The starting design is an antibody Fv set against a bacterial HicB family protein, possibly a single domain of it.

Target sequence: MTYKGYTGRVEFDDEAMTFHGEVIGIRDVVTFQGKTVNELEKAFHDSVDDYLDMCKSRGEEPEKPFSGSSW

Starting design: VH: QVQLVQSGGEVKKPGASVKVSCKASGYTSSLSEDSWVRQAPGQGLEWMGWIAESFGVRNYEQKFQGRVTMTTDTSTGTAYMELRSLTSDDTAVYYCARLLYDDDEGDLYVRKMVWGQGTTVTVSS VL: DIQLTQSPDSLAVSLGERATINCKSSQSLFDSGTGLNDLAWYQQKPGQPPKLLIYWADKRASGVPDRFSGSGSGTDFTLTISSLQAEDVAVYYCQQDYNRLYTFGGGTKVDIK

Here is the predicted structure of the unmutated complex.
Amino acid sequence: MTYKGYTGRVEFDDEAMTFHGEVIGIRDVVTFQGKTVNELEKAFHDSVDDYLDMCKSRGEEPEKPFSGSSW
Amino acid sequence: QVQLVQSGGEVKKPGASVKVSCKASGYTSSLSEDSWVRQAPGQGLEWMGWIAESFGVRNYEQKFQGRVTMTTDTSTGTAYMELRSLTSDDTAVYYCARLLYDDDEGDLYVRKMVWGQGTTVTVSS
Amino acid sequence: DIQLTQSPDSLAVSLGERATINCKSSQSLFDSGTGLNDLAWYQQKPGQPPKLLIYWADKRASGVPDRFSGSGSGTDFTLTISSLQAEDVAVYYCQQDYNRLYTFGGGTKVDIK
Repeated sequence: MTYKGYTGRVEFDDEAMTFHGEVIGIRDVVTFQGKTVNELEKAFHDSVDDYLDMCKSRGEEPEKPFSGSSW
Repeated sequence: QVQLVQSGGEVKKPGASVKVSCKASGYTSSLSEDSWVRQAPGQGLEWMGWIAESFGVRNYEQKFQGRVTMTTDTSTGTAYMELRSLTSDDTAVYYCARLLYDDDEGDLYVRKMVWGQGTTVTVSS
Repeated sequence: DIQLTQSPDSLAVSLGERATINCKSSQSLFDSGTGLNDLAWYQQKPGQPPKLLIYWADKRASGVPDRFSGSGSGTDFTLTISSLQAEDVAVYYCQQDYNRLYTFGGGTKVDIK
């Protein structure tokens, strides 16, 4: 899943019955979760927005993820 | 406004299969959860399973595992439920339901659930 | 494996009176991660699909009249219709999605006395 140029990798935990996600291609650890796809999507968007807000408040440039494609 | 439109009613013989379709009109999303629920005549609601096709996740109620296949064509937003090895106990109205993310509240998480009109499947010997 | 038991099985209530429907879960539906109870209430009229009334135990779905309210937590939940109207004659179901293996209660038929 993608949002504002960030990519989230998602796995479903069959024991917890919960989706778990991580923003990939950046050094910071940004994770999110949701019990439904809709909750997961919102959590992903919120986590990316929180990361961007944190960078802005510190006067730091957000780390841009790998474009995914060298090509 | 989103509507789910299901395929027409069917009459089947024992041992046959049925495949019910559920097409979204208006709004479609590749990231959706689709549930299937059935109701035998004069009986309550029975959950059959849910799927999240984009993540390859399928969760079927134990009594249907091995007999049911649920899929969603993410390009069209059409959900399908196939039930095999039918018996007279499978006579029911079959409903699809889709959980939607309702967008516009920003700070509030809002749950919206849309149901199809139902498909009557009659299994007669 | 979460079982929902509704009571009563049927209920006759005079127009304008209060109808109370109970749902008991075999396990707590409280999710400590979200702070919410994963319990919903549905209304179903003859020949129609179910309609969502209440989710997260007490949040009214869009377009649902104020006379419908949900309460409870953990294992014990209640749907209340504060002033029964003629159009409220239906079967009401509780439903849980705590463990993502949805279950429904057996239903409660509400009629006008």

Every structure and outcome here is computed, and none is measured. Binder residues are marked HC (heavy chain) or LC (light chain), and unmarked residues belong to the target. Numbering runs sequentially along each chain.

The Fv covers two adjoining surfaces. From CDR-H2, HC Trp50, HC Phe55 and HC Val57 lie against a hydrophobic patch made of strand residues Val10, Phe12 and Phe19 and helix residues Val37 and Leu40. The other surface is more polar: LC Asp31 and LC Asp38 pair with Lys35 in a target loop, while CDR-H3 meets Asn38, Glu39 and Lys42 on the helix. HC Glu33 and LC Arg100 hydrogen-bond to the target backbone where loop and helix join.

## Trial 1: HC N59M/G106D

HC N59M/G106D is predicted to improve binding over the start and becomes the reference, the best design so far, on which further edits build. In CDR-H2, HC Asn59 only grazes Phe12 and Met17, whereas methionine settles against Met17. In CDR-H3, HC Asp106 loses the backbone hydrogen bond that glycine makes to Lys42, and elsewhere LC Trp56 gains contact with Glu39. A flexible nonpolar side chain plausibly suits the hydrophobic patch, but neither replacement can be credited alone.

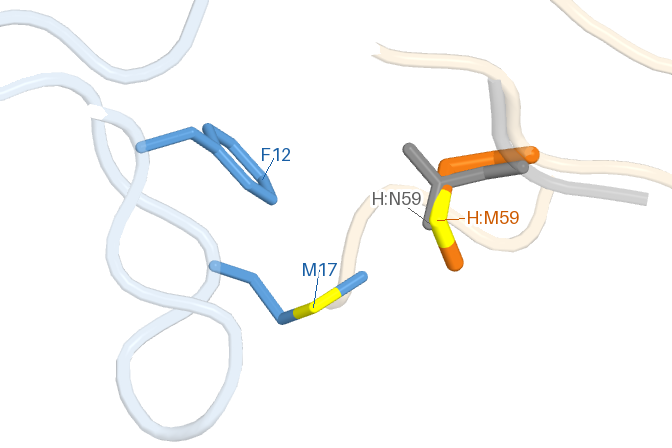
HC N59M beside target Phe12 and Met17, with the old side chain gray, the new one orange and target residues blue. Here and below, any dashes link polar atoms that lie close in one sampled model; the text follows the consensus of the predictions, so the two can differ.

## Trial 2: LC R100W

LC R100W comes out far behind the reference in the prediction and is dropped. In CDR-L3, LC Arg100 rests against Met17 and hydrogen-bonds to the Lys35 backbone. With tryptophan, the complex has no reliable placement, so new contacts cannot be read. Arginine's combination of long reach and a hydrogen-donating tip may be what this site needs.

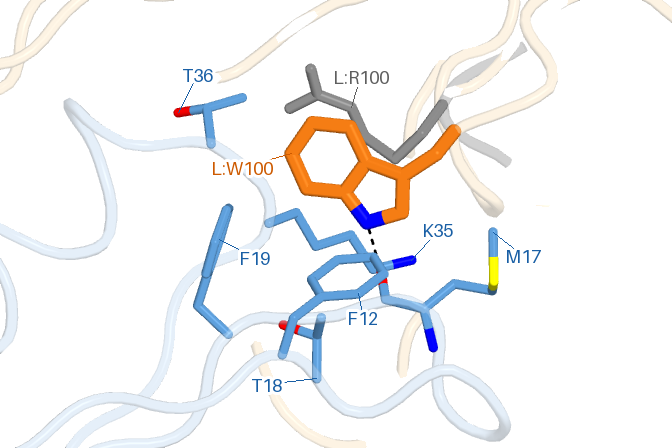
LC R100W with target Phe12, Met17, Thr18, Phe19, Lys35 and Thr36.

## Trial 3: HC F55L/E105Y

For HC F55L/E105Y the predicted effect is negative, and the reference stands. HC Phe55 sits among Val10, Phe19, Val37 and Leu40, while HC Glu105 in CDR-H3 has no lasting target contact. The variant's binding arrangement is uncertain. Leucine may fill the hydrophobic patch less fully than an aromatic ring, though the new tyrosine could also be responsible.

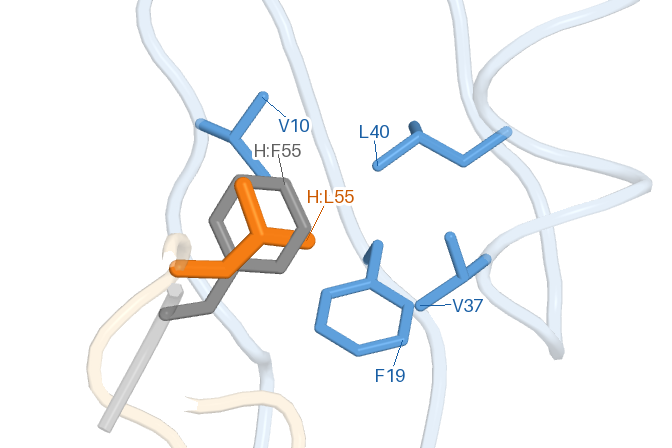
HC F55L with target Val10, Phe19, Val37 and Leu40.

## Trial 4: HC L108D

With HC L108D the modelled interface improves, and the replacement is carried forward. Leucine and aspartate alike only brush Lys42 from this CDR-H3 position, so direct contacts do not explain the gain. A negative charge near the lysine may offer some longer-range attraction.

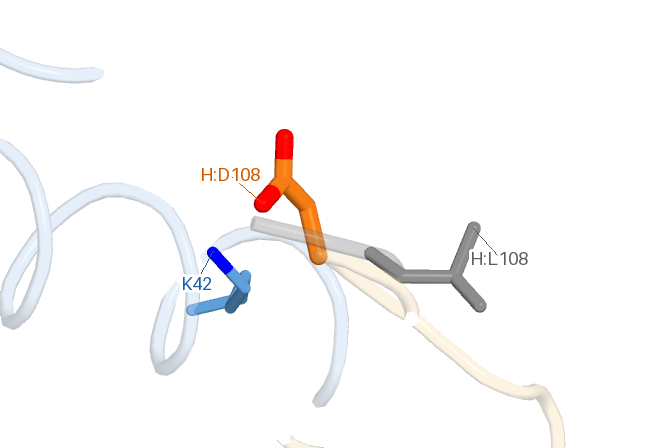
HC L108D near target Lys42.

## Trial 5: LC R100W

LC R100W, now made on the updated reference, is predicted to impair binding severely and is discarded. Here the arginine lies against Met17, Lys35 and Thr36 and keeps its bond to the Lys35 backbone. The tryptophan variant again cannot be placed with confidence, suggesting that the CDR-H3 change does not relieve the dependence on arginine.

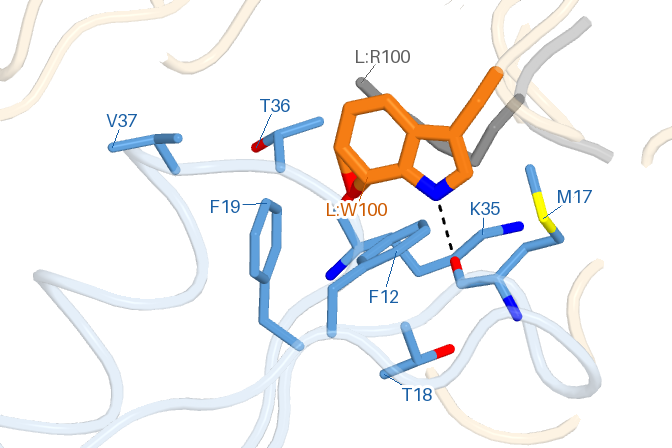
LC R100W among target residues including Met17, Lys35, Thr36 and Val37.

## Trial 6: HC D103E

HC D103E comes out ahead in the prediction and becomes the reference. HC Asp103 in CDR-H3 makes no consistent contact with the target, but glutamate reaches Lys42 and lies against it. The charge is unchanged, so the benefit probably comes from the extra methylene, which can carry the acidic group closer to the lysine.

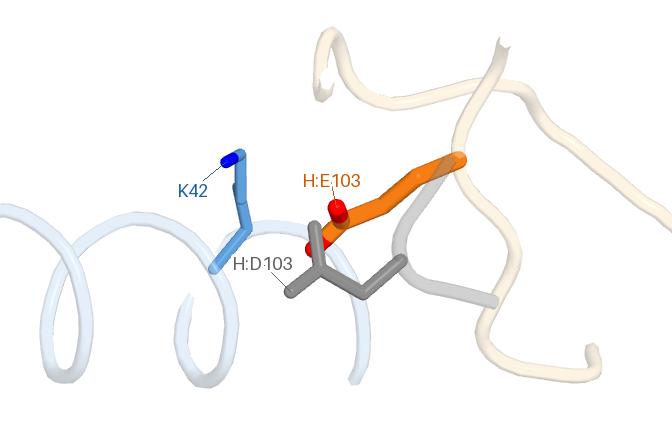
HC D103E and target Lys42.

## Trial 7: LC Y98W

LC Y98W leaves predicted binding about level and is not adopted. In the current reference, LC Tyr98 of CDR-L3 has no persistent target contact. Tryptophan makes a backbone hydrogen bond to Lys35, while HC Ala52 gains contact with Phe19 and LC Asp31 with Lys35. These added contacts bring no clear advantage.

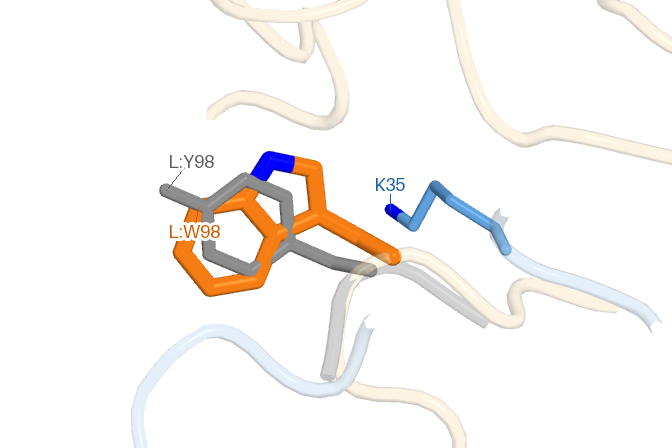
LC Y98W beside target Lys35.

## Trial 8: LC N99Q

The modelled interface deteriorates sharply with LC N99Q, so asparagine stays. LC Asn99 in CDR-L3 skims Met17, and the longer glutamine makes fuller contact with it, which does not account for the loss. One possibility is that the extra length disturbs the loop next to LC Arg100.

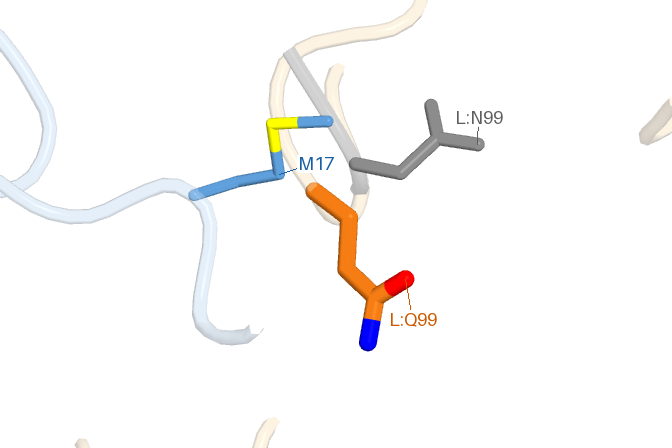
LC N99Q beside target Met17.

## Trial 9: HC Y109Q

HC Y109Q is predicted to impair binding and is set aside. HC Tyr109 in CDR-H3 lies across Asn38, Glu39 and Lys42. Glutamine keeps those partners and adds a hydrogen bond to the Asn38 backbone. Asn38 also gains contact with HC Leu99 and a backbone hydrogen bond from HC Leu100. The broad, rigid ring may cover the helix in a way that these additions cannot make up for.

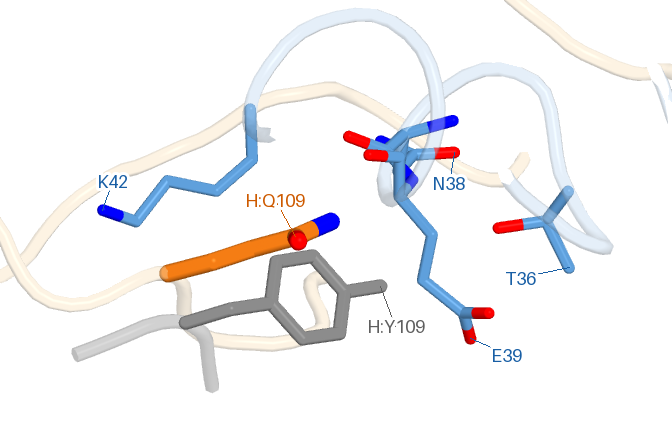
HC Y109Q with target Thr36, Asn38, Glu39 and Lys42.

## Trial 10: HC D107W

The predicted effect of HC D107W is negative, leaving the reference unchanged. HC Asp107 in CDR-H3 forms a backbone hydrogen bond to Lys42. Tryptophan loses it and makes only glancing contact, although HC Val57 picks up Phe19 elsewhere. The bulky ring may shift the loop out of bonding position.

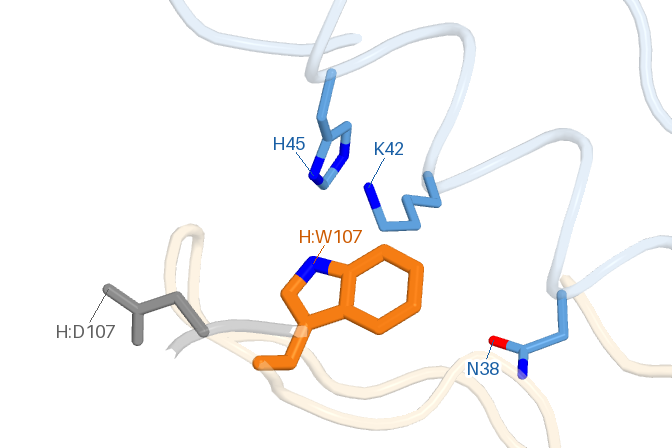
HC D107W with target Asn38, Lys42 and His45, the old binder laid onto the new pose.

## Trial 11: LC R100Y

LC R100Y falls far behind in the prediction and is not kept. The reference arginine touches Met17 and Lys35 and bonds to the latter's backbone, while the tyrosine variant yields no dependable structure of the complex. Like tryptophan, tyrosine can donate a hydrogen bond, but its stiff, neutral ring seems a poor substitute for arginine's flexible, charged side chain.

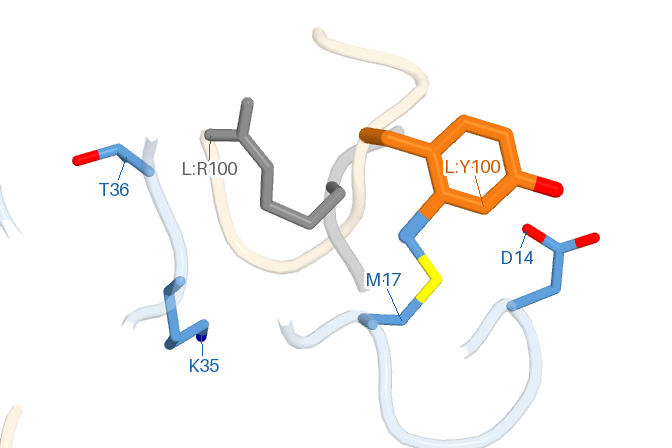
LC R100Y with target Asp14, Met17, Lys35 and Thr36.

## Trial 12: LC R100T

LC R100T has a strongly negative predicted effect, and arginine remains. The variant's position on the target is unresolved, but threonine is probably too short to span Met17 and the Lys35 backbone as arginine does. Since a small residue fails along with the aromatics, crowding alone is an unlikely explanation at this position.

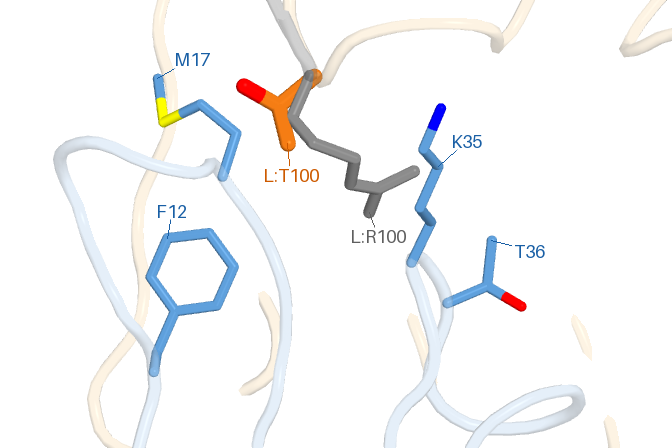
LC R100T with target Phe12, Met17, Lys35 and Thr36.

## Trial 13: HC D107G

HC D107G makes little difference to predicted binding, and the reference keeps aspartate. Glycine preserves the backbone hydrogen bond to Lys42 without any side chain. Read alongside the tryptophan result, this suggests that main-chain placement matters more here than negative charge.

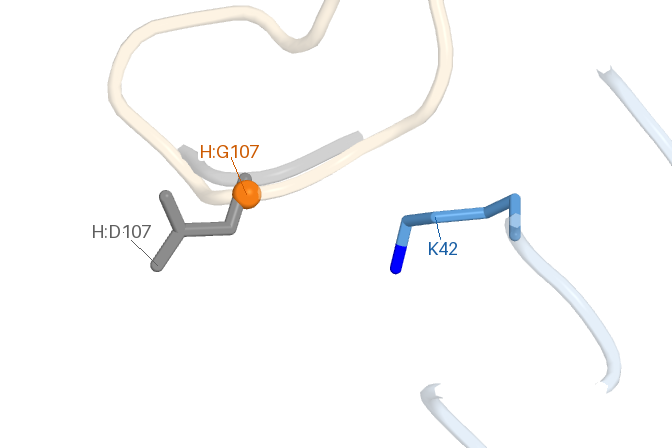
HC D107G and target Lys42.

## Trial 14: HC E33N

With HC E33N the modelled interface deteriorates greatly, and the replacement is rejected. HC Glu33 in CDR-H1 fits against Thr36 and Val37 and hydrogen-bonds to the Val37 backbone. No trustworthy arrangement emerges for asparagine. Exposed backbone amides at the start of a helix suit a carboxylate, and a shorter, neutral side chain probably cannot serve them as well.

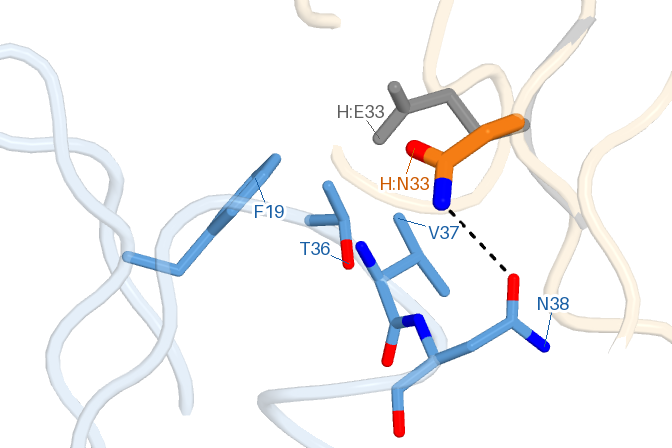
HC E33N with target Phe19, Thr36, Val37 and Asn38.

## Trial 15: HC L99G

HC L99G is predicted to improve binding and joins the reference. At the base of CDR-H3, HC Leu99 leans on Thr36. Glycine gives up that contact and forms a backbone hydrogen bond to Asn38. Removing the side chain may give the main chain the room or flexibility to approach this polar part of the helix.

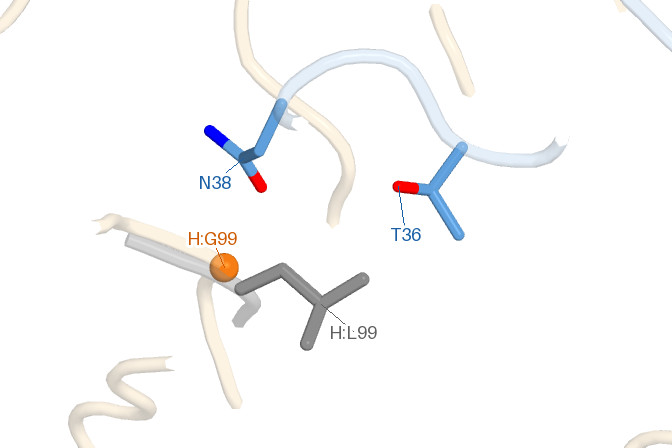
HC L99G with target Thr36 and Asn38.

## Trial 16: HC S54G

HC S54G comes out roughly even in the prediction and is not carried forward. Neither serine nor glycine holds a contact with the target from this CDR-H2 position, which fits the neutral result. LC Tyr98 gains a backbone hydrogen bond to Lys35, without evident benefit.

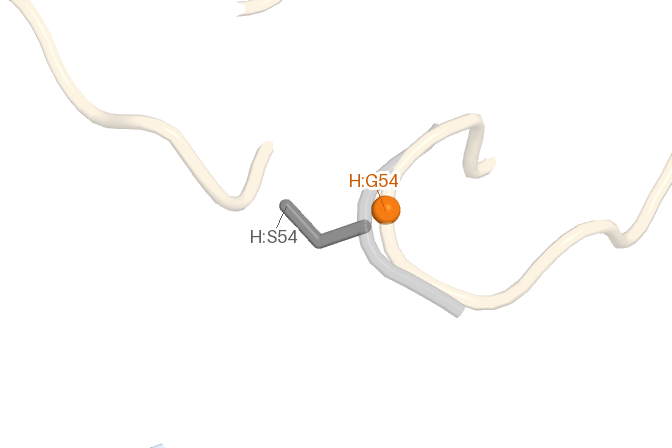
HC S54G, with no target residue close enough to be drawn.

## The final design and what the target favors

The best design carries HC N59M/L99G/D103E/G106D/L108D with an unchanged LC. It comes out far ahead of the start in the prediction, though confidence in its modelled interface is only moderate.

Final design: VH: QVQLVQSGGEVKKPGASVKVSCKASGYTSSLSEDSWVRQAPGQGLEWMGWIAESFGVRMYEQKFQGRVTMTTDTSTGTAYMELRSLTSDDTAVYYCARGLYDEDEDDDYVRKMVWGQGTTVTVSS VL: DIQLTQSPDSLAVSLGERATINCKSSQSLFDSGTGLNDLAWYQQKPGQPPKLLIYWADKRASGVPDRFSGSGSGTDFTLTISSLQAEDVAVYYCQQDYNRLYTFGGGTKVDIK

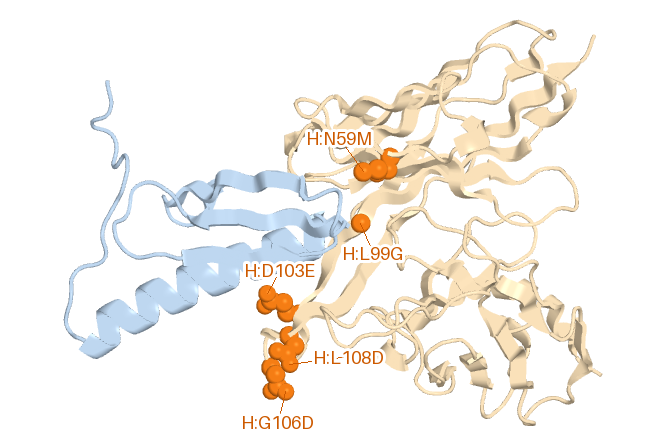
The whole final complex, with the target pale blue, the binder pale orange and the side chains that differ from the start as orange spheres.

On the hydrophobic patch, the predictions favor aromatic and other nonpolar side chains: HC Trp50 and HC Phe55 around Phe19, HC Val57 on Phe12, and HC Met59 across Phe12 and Met17. The replacements tried here come only in pairs, so their individual effects remain uncertain.

Where loop meets helix, the predictions favor long, charged side chains that bond to the target backbone, namely HC Glu33 at Val37 and LC Arg100 at Lys35. The salt bridges from LC Asp31 and LC Asp38 to Lys35, and from HC Arg111 to Glu39, appear in both the starting and final models but are untested.

Along the helix, the favored CDR-H3 places HC Tyr101 and HC Tyr109 over Asn38 and Lys42, with acidic residues nearby and HC Glu103 long enough for a salt bridge to Lys42. Backbone hydrogen bonds appear to suit glycine at HC position 99 and a small residue at HC position 107.

The predictions argue against replacing LC Arg100, shortening and neutralizing HC Glu33, lengthening LC Asn99, removing the ring of HC Tyr109 or adding bulk at HC Asp107, even where such a change brings new contacts.